Biochemist: The target is a bacterial holo-[acyl-carrier-protein] synthase: MSTHKIKKPGIMVAGIGVDIVSVQRIRKLSEKWPLHFGNKIFTDAEIEYCTSKTGSAVFQSFAVRFAAKEAFKKALTAAGKNLFLNWKDVWVAHSKDDVPVLQFSNRLKNETAHWRFHVSLSHESTVAVAVVLIETKD

The binder is a nanobody, and it starts as: EVQLVESGGGLVQAGGSLRLSCAASGSISDSLVMRWYRQAPGKQRELVASIFSGGSTNYVDSVKGRFTISRDNAENTLYLQMNSLKPEDTAVYYCWDNPLKNVDPSYWGQGTQVTVSS

Predicted structure:
């Protein structure tokens, strides 16, 4: 057995959050209240992305973005931050490699500057899930 | 079912202008986003412009500063003002509506031909 000292970088998990969302619930809210639900929660960029899909994929894409916003709030709470968040202060975008990433409004810039955020999304016809992990930047 | 009817296309010389209209058979006041697309012969349909219910707009780079998307909810009509037209703008133009009110959240119009001669 090796007894070598393992030196990790100074990166630690500061918080993690998960949220599960019913796709049908999102569909019903979007259909009943498209302006009040859609405009209040989602950025124009998110709306553009989700409405470029067809059929049930539209609502799956909205549901998982809703879950990501909720998972982000839960991750912040786990990291000891109890911030007032507007729905549009955090959103899912894509990196150059088409990997989902979180982006933030200028309002959150100072609150998020010392952390690294990771998001993972998954959805199927009935449920959407998002996980947000917060790391220290060291 | 909601129908979208495009009009205002035609033949125009380069540098000219056209205004496209898209008349909806039902209310567009609840539409979260409406768009214009175009399809040139032998090419895929491409996004030209989007207008969101809050009034913000997006354009593909090739038309920025030349095209203006607008909507009139009272008239149930979407518009595309096209100025400084180029031969590269030649295409069938389609309007698109996603009201999110129905089982099928998106609708396509029939298209209107725009031809820009050099």
């Amino acid at each position: 057995m090796s007894t070598h000292k393992i030196k990790k970088p100074g990166i630690m998990v500061a918080g993690i959050g998960v949220d599960i969302v019913s796709v049908q619930r999102i569909r019903k809210l979007s259909e009943k209240w498209p302006l009040h639900f859609g405009n209040k929660i989602f950025t124009d960029a998110e709306i553009e992305y989700c409405t470029s899909k067809t059929g049930s994929a539209v609502f799956q894409s909205f549901a998982v973005r809703f879950a990501a916003k909720e998972a982000f709030k839960k991750a912040l709470t786990a990291a000891g931050k109890n911030l007032f968040l507007n729905w549009k202060d955090v959103w899912v975008a894509h990196s150059k490699d088409d990997v989902p990433v979180l982006q933030f409004s200028n309002r959150l810039k100072n609150e998020t500057a010392h952390w690294r955020f990771h998001v993972s999304l998954s959805h199927e016809s009935t449920v959407a899930v998002a996980v947000v992990l917060i790391e220290t930047k060291d | 079912e909601v129908q979208l009817v495009e009009s205002g296309g035609g033949l125009v010389q380069a540098g000219g202008s056209l205004r496209l209209s898209c008349a909806a058979s039902g209310s567009i006041s609840d539409s979260l986003v409406m768009r214009w697309y175009r399809q040139a012969p032998g090419k895929q349909r491409e996004l030209v412009a989007s207008i969101f219910s809050g009034g913000s707009t997006n354009y593909v780079d090739s038309v920025k500063g030349r095209f203006t998307i607008s909507r009139d909810n009272a008239e149930n009509t979407l518009y595309l003002q096209m100025n400084s037209l180029k031969p590269e703008d030649t295409a069938v133009y389609y309007c698109w509506d996603n009201p999110l009110k129905n089982v099928d959240p998106s609708y396509w119009g029939q298209g209107t031909q725009v031809t820009v001669s050099s």

Where do they meet?

Structural biologist: On a mostly helical patch of the target, which offers acidic D44 and E48, polar N39 and T51, and nonpolar P34, I47, V58, F59 and F62. All three of the binder's CDR loops take part. Numbering is sequential along each chain. Every structure and effect here comes from comparing computed models, and none is measured.

Biochemist: Is G54L, in CDR2, expected to increase the binder's affinity?

Structural biologist: Yes, an increase is expected. Glycine only grazes the target's N39, whereas leucine lies against it. That added surface may help, but CDR3 changes too: binder V103 loses a backbone hydrogen bond to target R27, and binder P105 leaves target F59. The cause is therefore uncertain. This mutant becomes the incumbent, the best design so far, on which the next substitution is made.

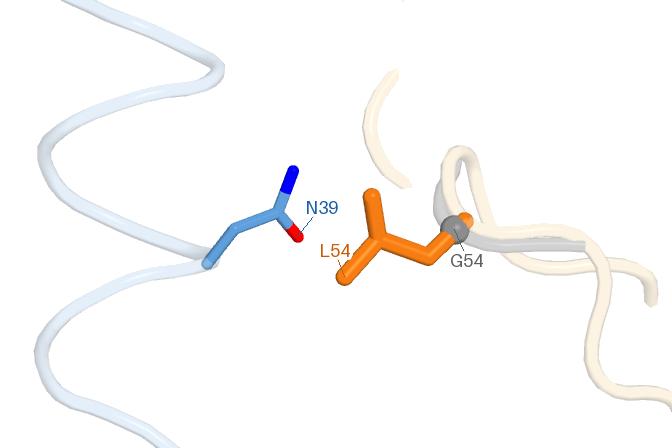
G54L beside target N39, with the old side chain in gray, the new one in orange and target residues in blue. Only one of the repeated predictions is pictured each time, with dashes for its possible hydrogen bonds; a bond that most other predictions lack is treated as absent in the text.

Biochemist: Will the target be held less tightly after V103P, in CDR3?

Structural biologist: No, about equally tightly, by prediction. Valine skims the target's R27, E31 and F59, while proline settles against F59. A proline ring suits an aromatic neighbour, but the contact brings no evident gain, so valine stays.

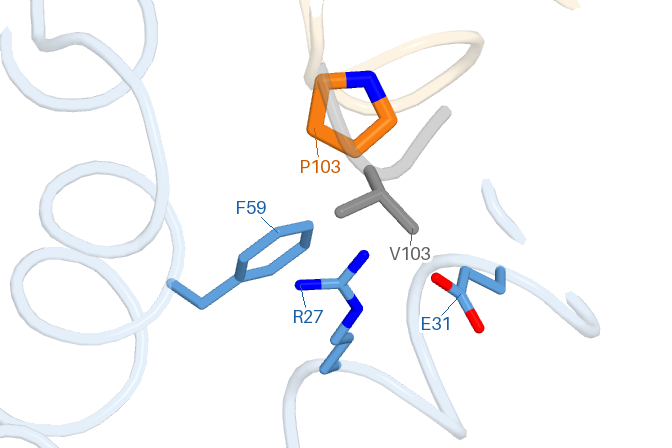
V103P with target R27, E31 and F59.

Biochemist: Does R35K, in CDR1, bring stronger predicted binding than the incumbent's?

Structural biologist: Yes, stronger modelled binding results. Arginine forms a salt bridge with target E48, hydrogen-bonds to its backbone, and both bonds to and leans on target T51. Lysine keeps just the salt bridge and the T51 hydrogen bond. Its smaller charged tip may fit more easily, though the contacts alone don't explain the gain. K35 is carried forward.

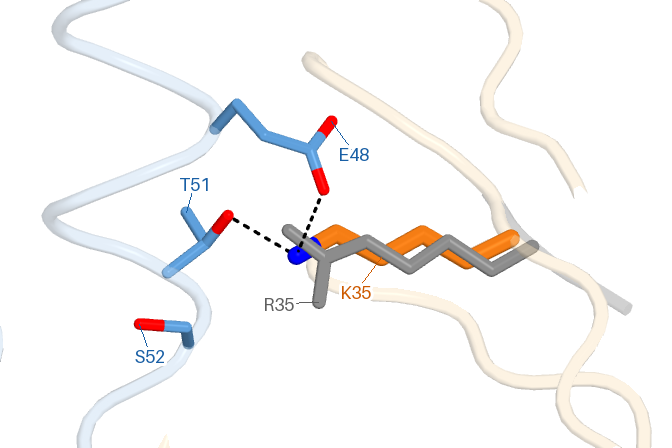
R35K with target E48, T51 and S52.

Biochemist: Does F52L, in CDR2, make this a weaker binder in the model?

Structural biologist: Yes, it is predicted to be far weaker. Phenylalanine spreads across the target's D44, I47 and E48. Leucine still reaches D44 and I47 but loses E48, and the salt bridge from binder K35 to E48 disappears as well. The broad ring probably both covers this helix and supports that charge pair. F52 stays.

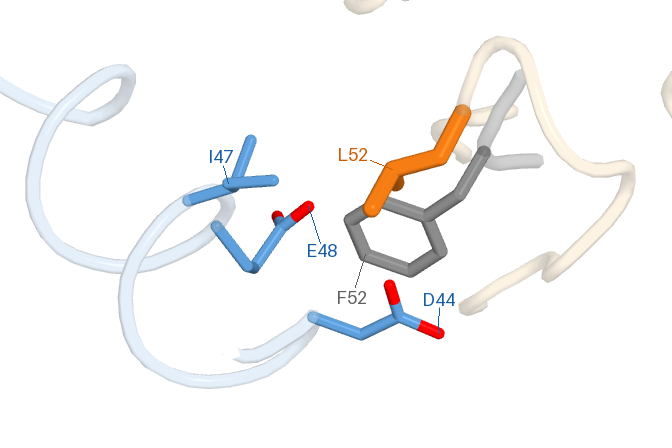
F52L with target D44, I47 and E48.

Biochemist: Is D30G, in CDR1, expected to raise affinity?

Structural biologist: No, essentially no change is expected. In the incumbent, the aspartate only brushes the target's P34 and L35, and glycine does likewise. The side chain seems to contribute little, and the incumbent stands.

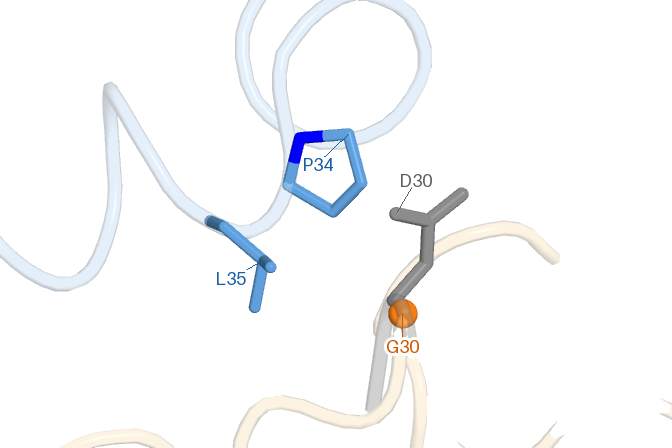
D30G with target P34 and L35.

Biochemist: Will the target be bound less tightly after K35L?

Structural biologist: Yes, far less tightly, the prediction says. Leucine has neither a charge to pair with target E48 nor a donor for target T51, so it cannot do what lysine does. The mutant has no reliable modelled placement on the target, so I can't describe its contacts. Losing those polar interactions is the likely cause, and lysine is retained.

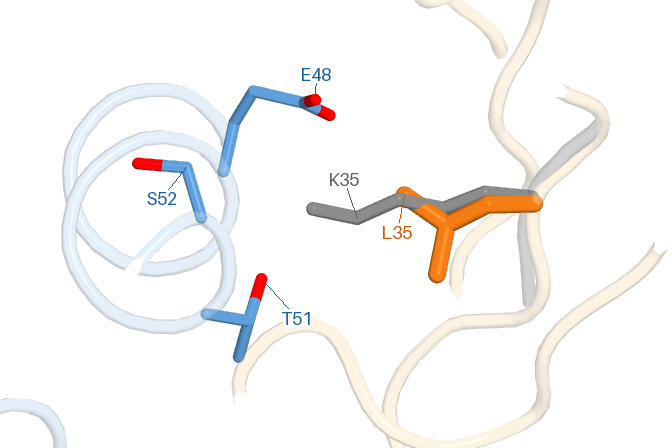
K35L laid onto the earlier design's pose, with target E48, T51 and S52.

Biochemist: Does N98F, in CDR3, give stronger computed binding than the incumbent's?

Structural biologist: Yes, computed binding strengthens. Asparagine hardly reaches target T51, while phenylalanine nestles among T51, V58, F59 and F62. A large hydrophobic ring plausibly fills that largely nonpolar patch as a small amide cannot. The rest of the loop adjusts: binder P99 meets target P34, binder V103 rests on target G55 with a hydrogen bond between their backbones, and binder L100 leaves target S30. This is the new incumbent.

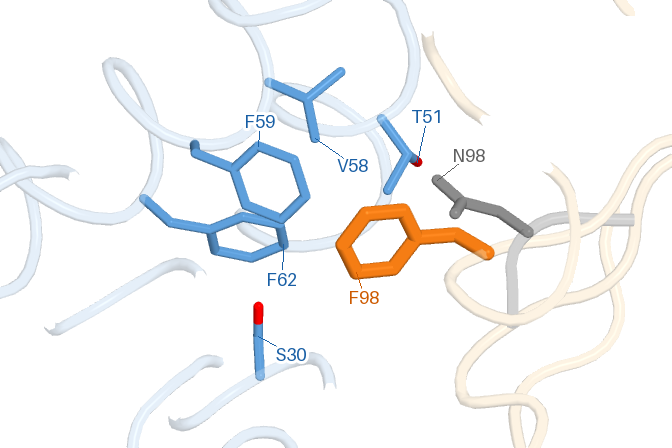
N98F with target S30, T51, V58, F59 and F62.

Biochemist: Does F98V make it a weaker binder by prediction?

Structural biologist: Yes, a weaker one. Valine keeps target T51 but falls short of V58, F59 and F62. Binder W96 also loses target T51, and binder P99 loses target P34, although the binder's framework residue L47 now touches target E48. Being hydrophobic is apparently not enough without reach. Phenylalanine stays.

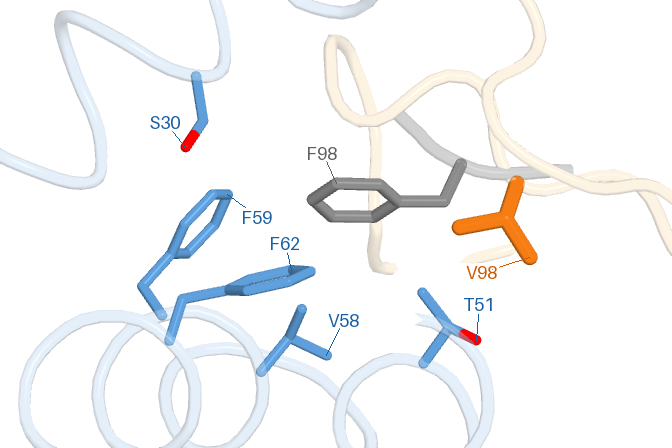
F98V with target S30, T51, V58, F59 and F62.

Biochemist: Is S106T, in CDR3, expected to increase affinity?

Structural biologist: No, it is expected to stay about level. Neither serine nor threonine makes lasting contact with the target, so the extra methyl group has nothing there to engage. Binder L32 picks up target N39, to no evident effect. The incumbent is unchanged.

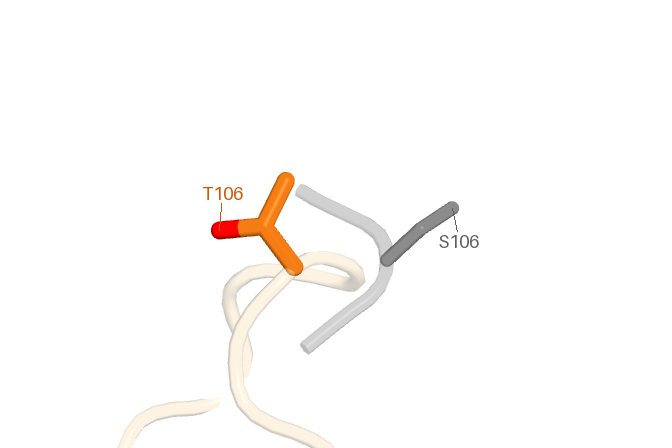
S106T, with no target residue near enough to be drawn.

Biochemist: Will the target be held less tightly after K35R, now that F98 is present?

Structural biologist: Yes, less tightly in the model. Arginine keeps the salt bridge to target E48 and the hydrogen bond to target T51, adds bonds to both their backbones, and presses against T51. Yet the backbone bond from binder V103 to target G55 goes. Perhaps the bulkier group shifts how the binder sits. Lysine is preferred in both backgrounds, despite making fewer interactions, and it remains.

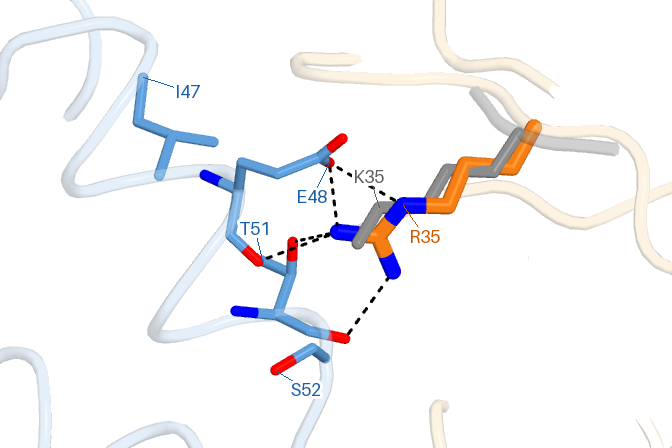
K35R with target I47, E48, T51 and S52.

Biochemist: Does D30N bring stronger predicted binding than the incumbent's?

Structural biologist: No, predicted binding roughly matches it. Asparagine, like aspartate, only skirts the target's P34 and L35, while binder F98 gains a contact with target S30. The negative charge seems to matter little here, and D30 is kept.

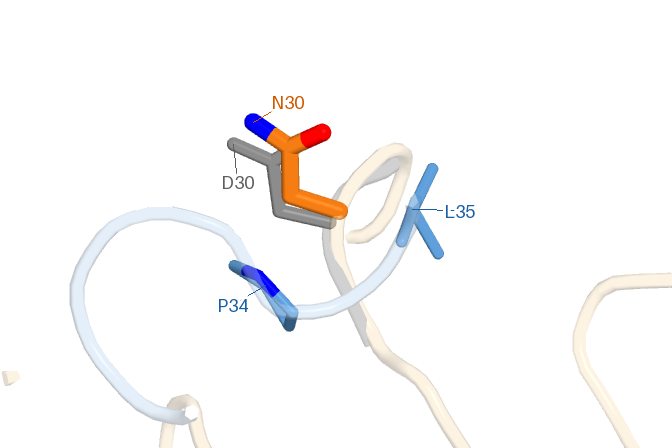
D30N with target P34 and L35.

Biochemist: Does L54G, the return to glycine, make this a weaker binder?

Structural biologist: No, modelled binding is about unchanged. Position 54 lets go of target N39, and binder V103 no longer rests on target G55, but binder L32 takes up the target's N39 and P34, which may compensate. Leucine's earlier advantage thus seems to depend on the rest of the design. With nothing gained by removing it, L54 stays.

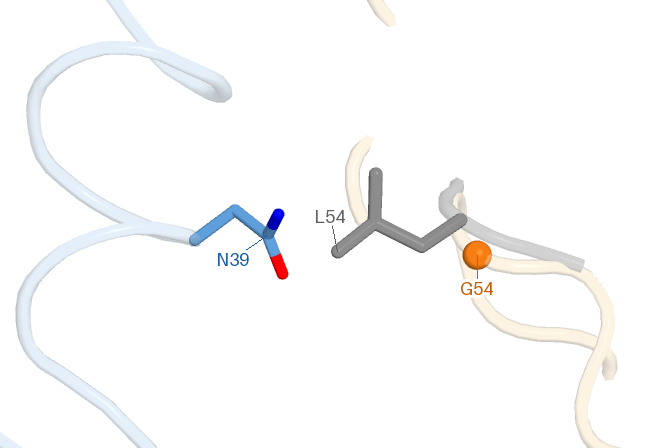
L54G with target N39.

Biochemist: Is D30I expected to increase affinity?

Structural biologist: No real change is expected. Isoleucine turns aspartate's glancing touch into proper contact with target P34, a reasonable nonpolar pairing, while binder V103 loses its packing against target G55. The two may offset each other, or this edge may simply count for little. The incumbent holds.

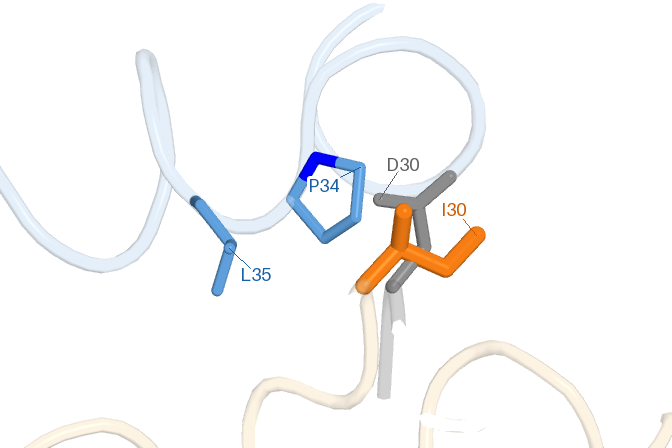
D30I with target P34 and L35.

Biochemist: Will the target be bound less tightly after S56G, in CDR2?

Structural biologist: No, about as tightly, according to the prediction. Serine donates a hydrogen bond to target D44, and glycine is left barely within reach of it. Such a bond may be worth little if water can replace it. Serine is retained.

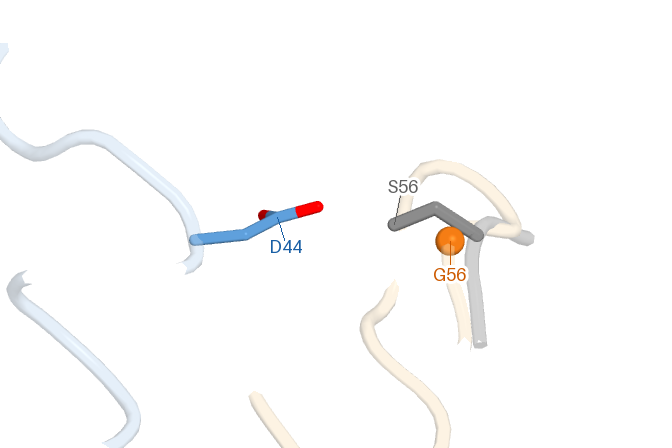
S56G with target D44.

Biochemist: Does W96Y, in CDR3, bring stronger modelled binding than the incumbent's?

Structural biologist: No, the two are modelled as about equal. Tyrosine lies against target T51 as tryptophan does, so either aromatic ring seems to serve. Elsewhere, binder L32 gains the target's P34 and N39, binder L54 loses N39, and binder V103 loses its backbone bond to target G55. W96 stays.

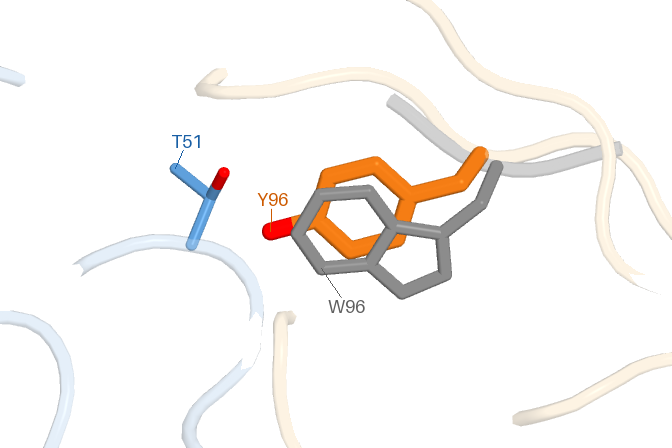
W96Y with target T51.

Biochemist: Does L32S, in CDR1, make this a weaker binder?

Structural biologist: Yes, it is computed to be weaker. Leucine sits against the target's G38 and I47, and serine trades that for a hydrogen bond to the backbone of target P34. Binder V33 comes away from target T51, and binder V103 from target G55, although binder D30 and P99 gain target P34 and S30, respectively. The new bond probably cannot repay the lost nonpolar contact, so leucine remains.

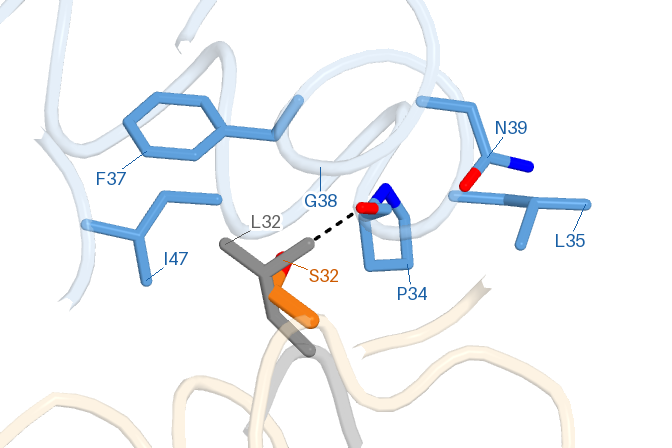
L32S with target P34, L35, F37, G38, N39 and I47.

Biochemist: Is F98I expected to increase affinity?

Structural biologist: No, a decrease is expected. Isoleucine, like valine, holds target T51 but misses V58, F59 and F62. Binder W96 again loses target T51, binder P99 loses target P34, and binder V103's backbone bond to target G55 breaks. New contacts from binder D30 to target P34, and from binder K35 to the backbone of target E48, don't make up for it. Phenylalanine's length and flat face seem to be what counts, and it stays.

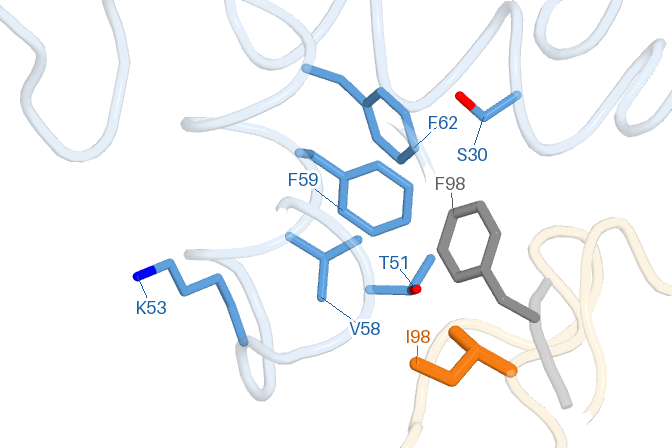
F98I with target S30, T51, K53, V58, F59 and F62.

Biochemist: Which design comes out best overall?

Structural biologist: The incumbent, R35K+G54L+N98F. It is predicted to bind far better than the starting design, with a confidently modelled interface, though whether it really binds is unknown. Its sequence is: EVQLVESGGGLVQAGGSLRLSCAASGSISDSLVMKWYRQAPGKQRELVASIFSLGSTNYVDSVKGRFTISRDNAENTLYLQMNSLKPEDTAVYYCWDFPLKNVDPSYWGQGTQVTVSS

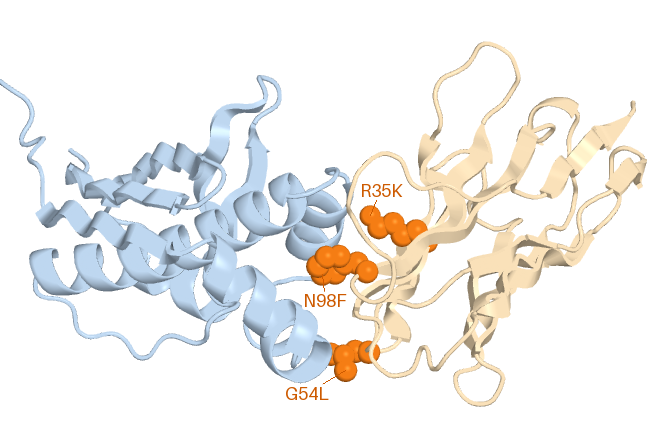
The whole final complex, with the target in pale blue, the binder in pale orange and the side chains that differ from the start as orange spheres.

Biochemist: So what does this target want from a binder?

Structural biologist: The predictions favor a charge pair flanked by well-fitted hydrophobic side chains. Binder position 35 needs to engage the target's E48 and T51, and lysine does that better than arginine. Position 52 wants phenylalanine across the target's D44, I47 and E48. Position 98 wants a large aromatic ring reaching the target's V58, F59 and F62, and position 32 a nonpolar side chain such as leucine against the target's G38 and I47.

The binder has more freedom elsewhere. Position 96 accepts tryptophan or tyrosine, leucine at 54 helps in the starting design but is dispensable later, and the substitutions tried at 30, 56, 103 and 106 make little difference.

The models argue against an uncharged hydrophobe at 35, smaller aliphatic side chains in place of the rings at 52 and 98, and a small polar residue at 32. They also warn against choosing a side chain just because it adds hydrogen bonds: both arginine at 35 and serine at 32 do so, and both lower the predicted affinity.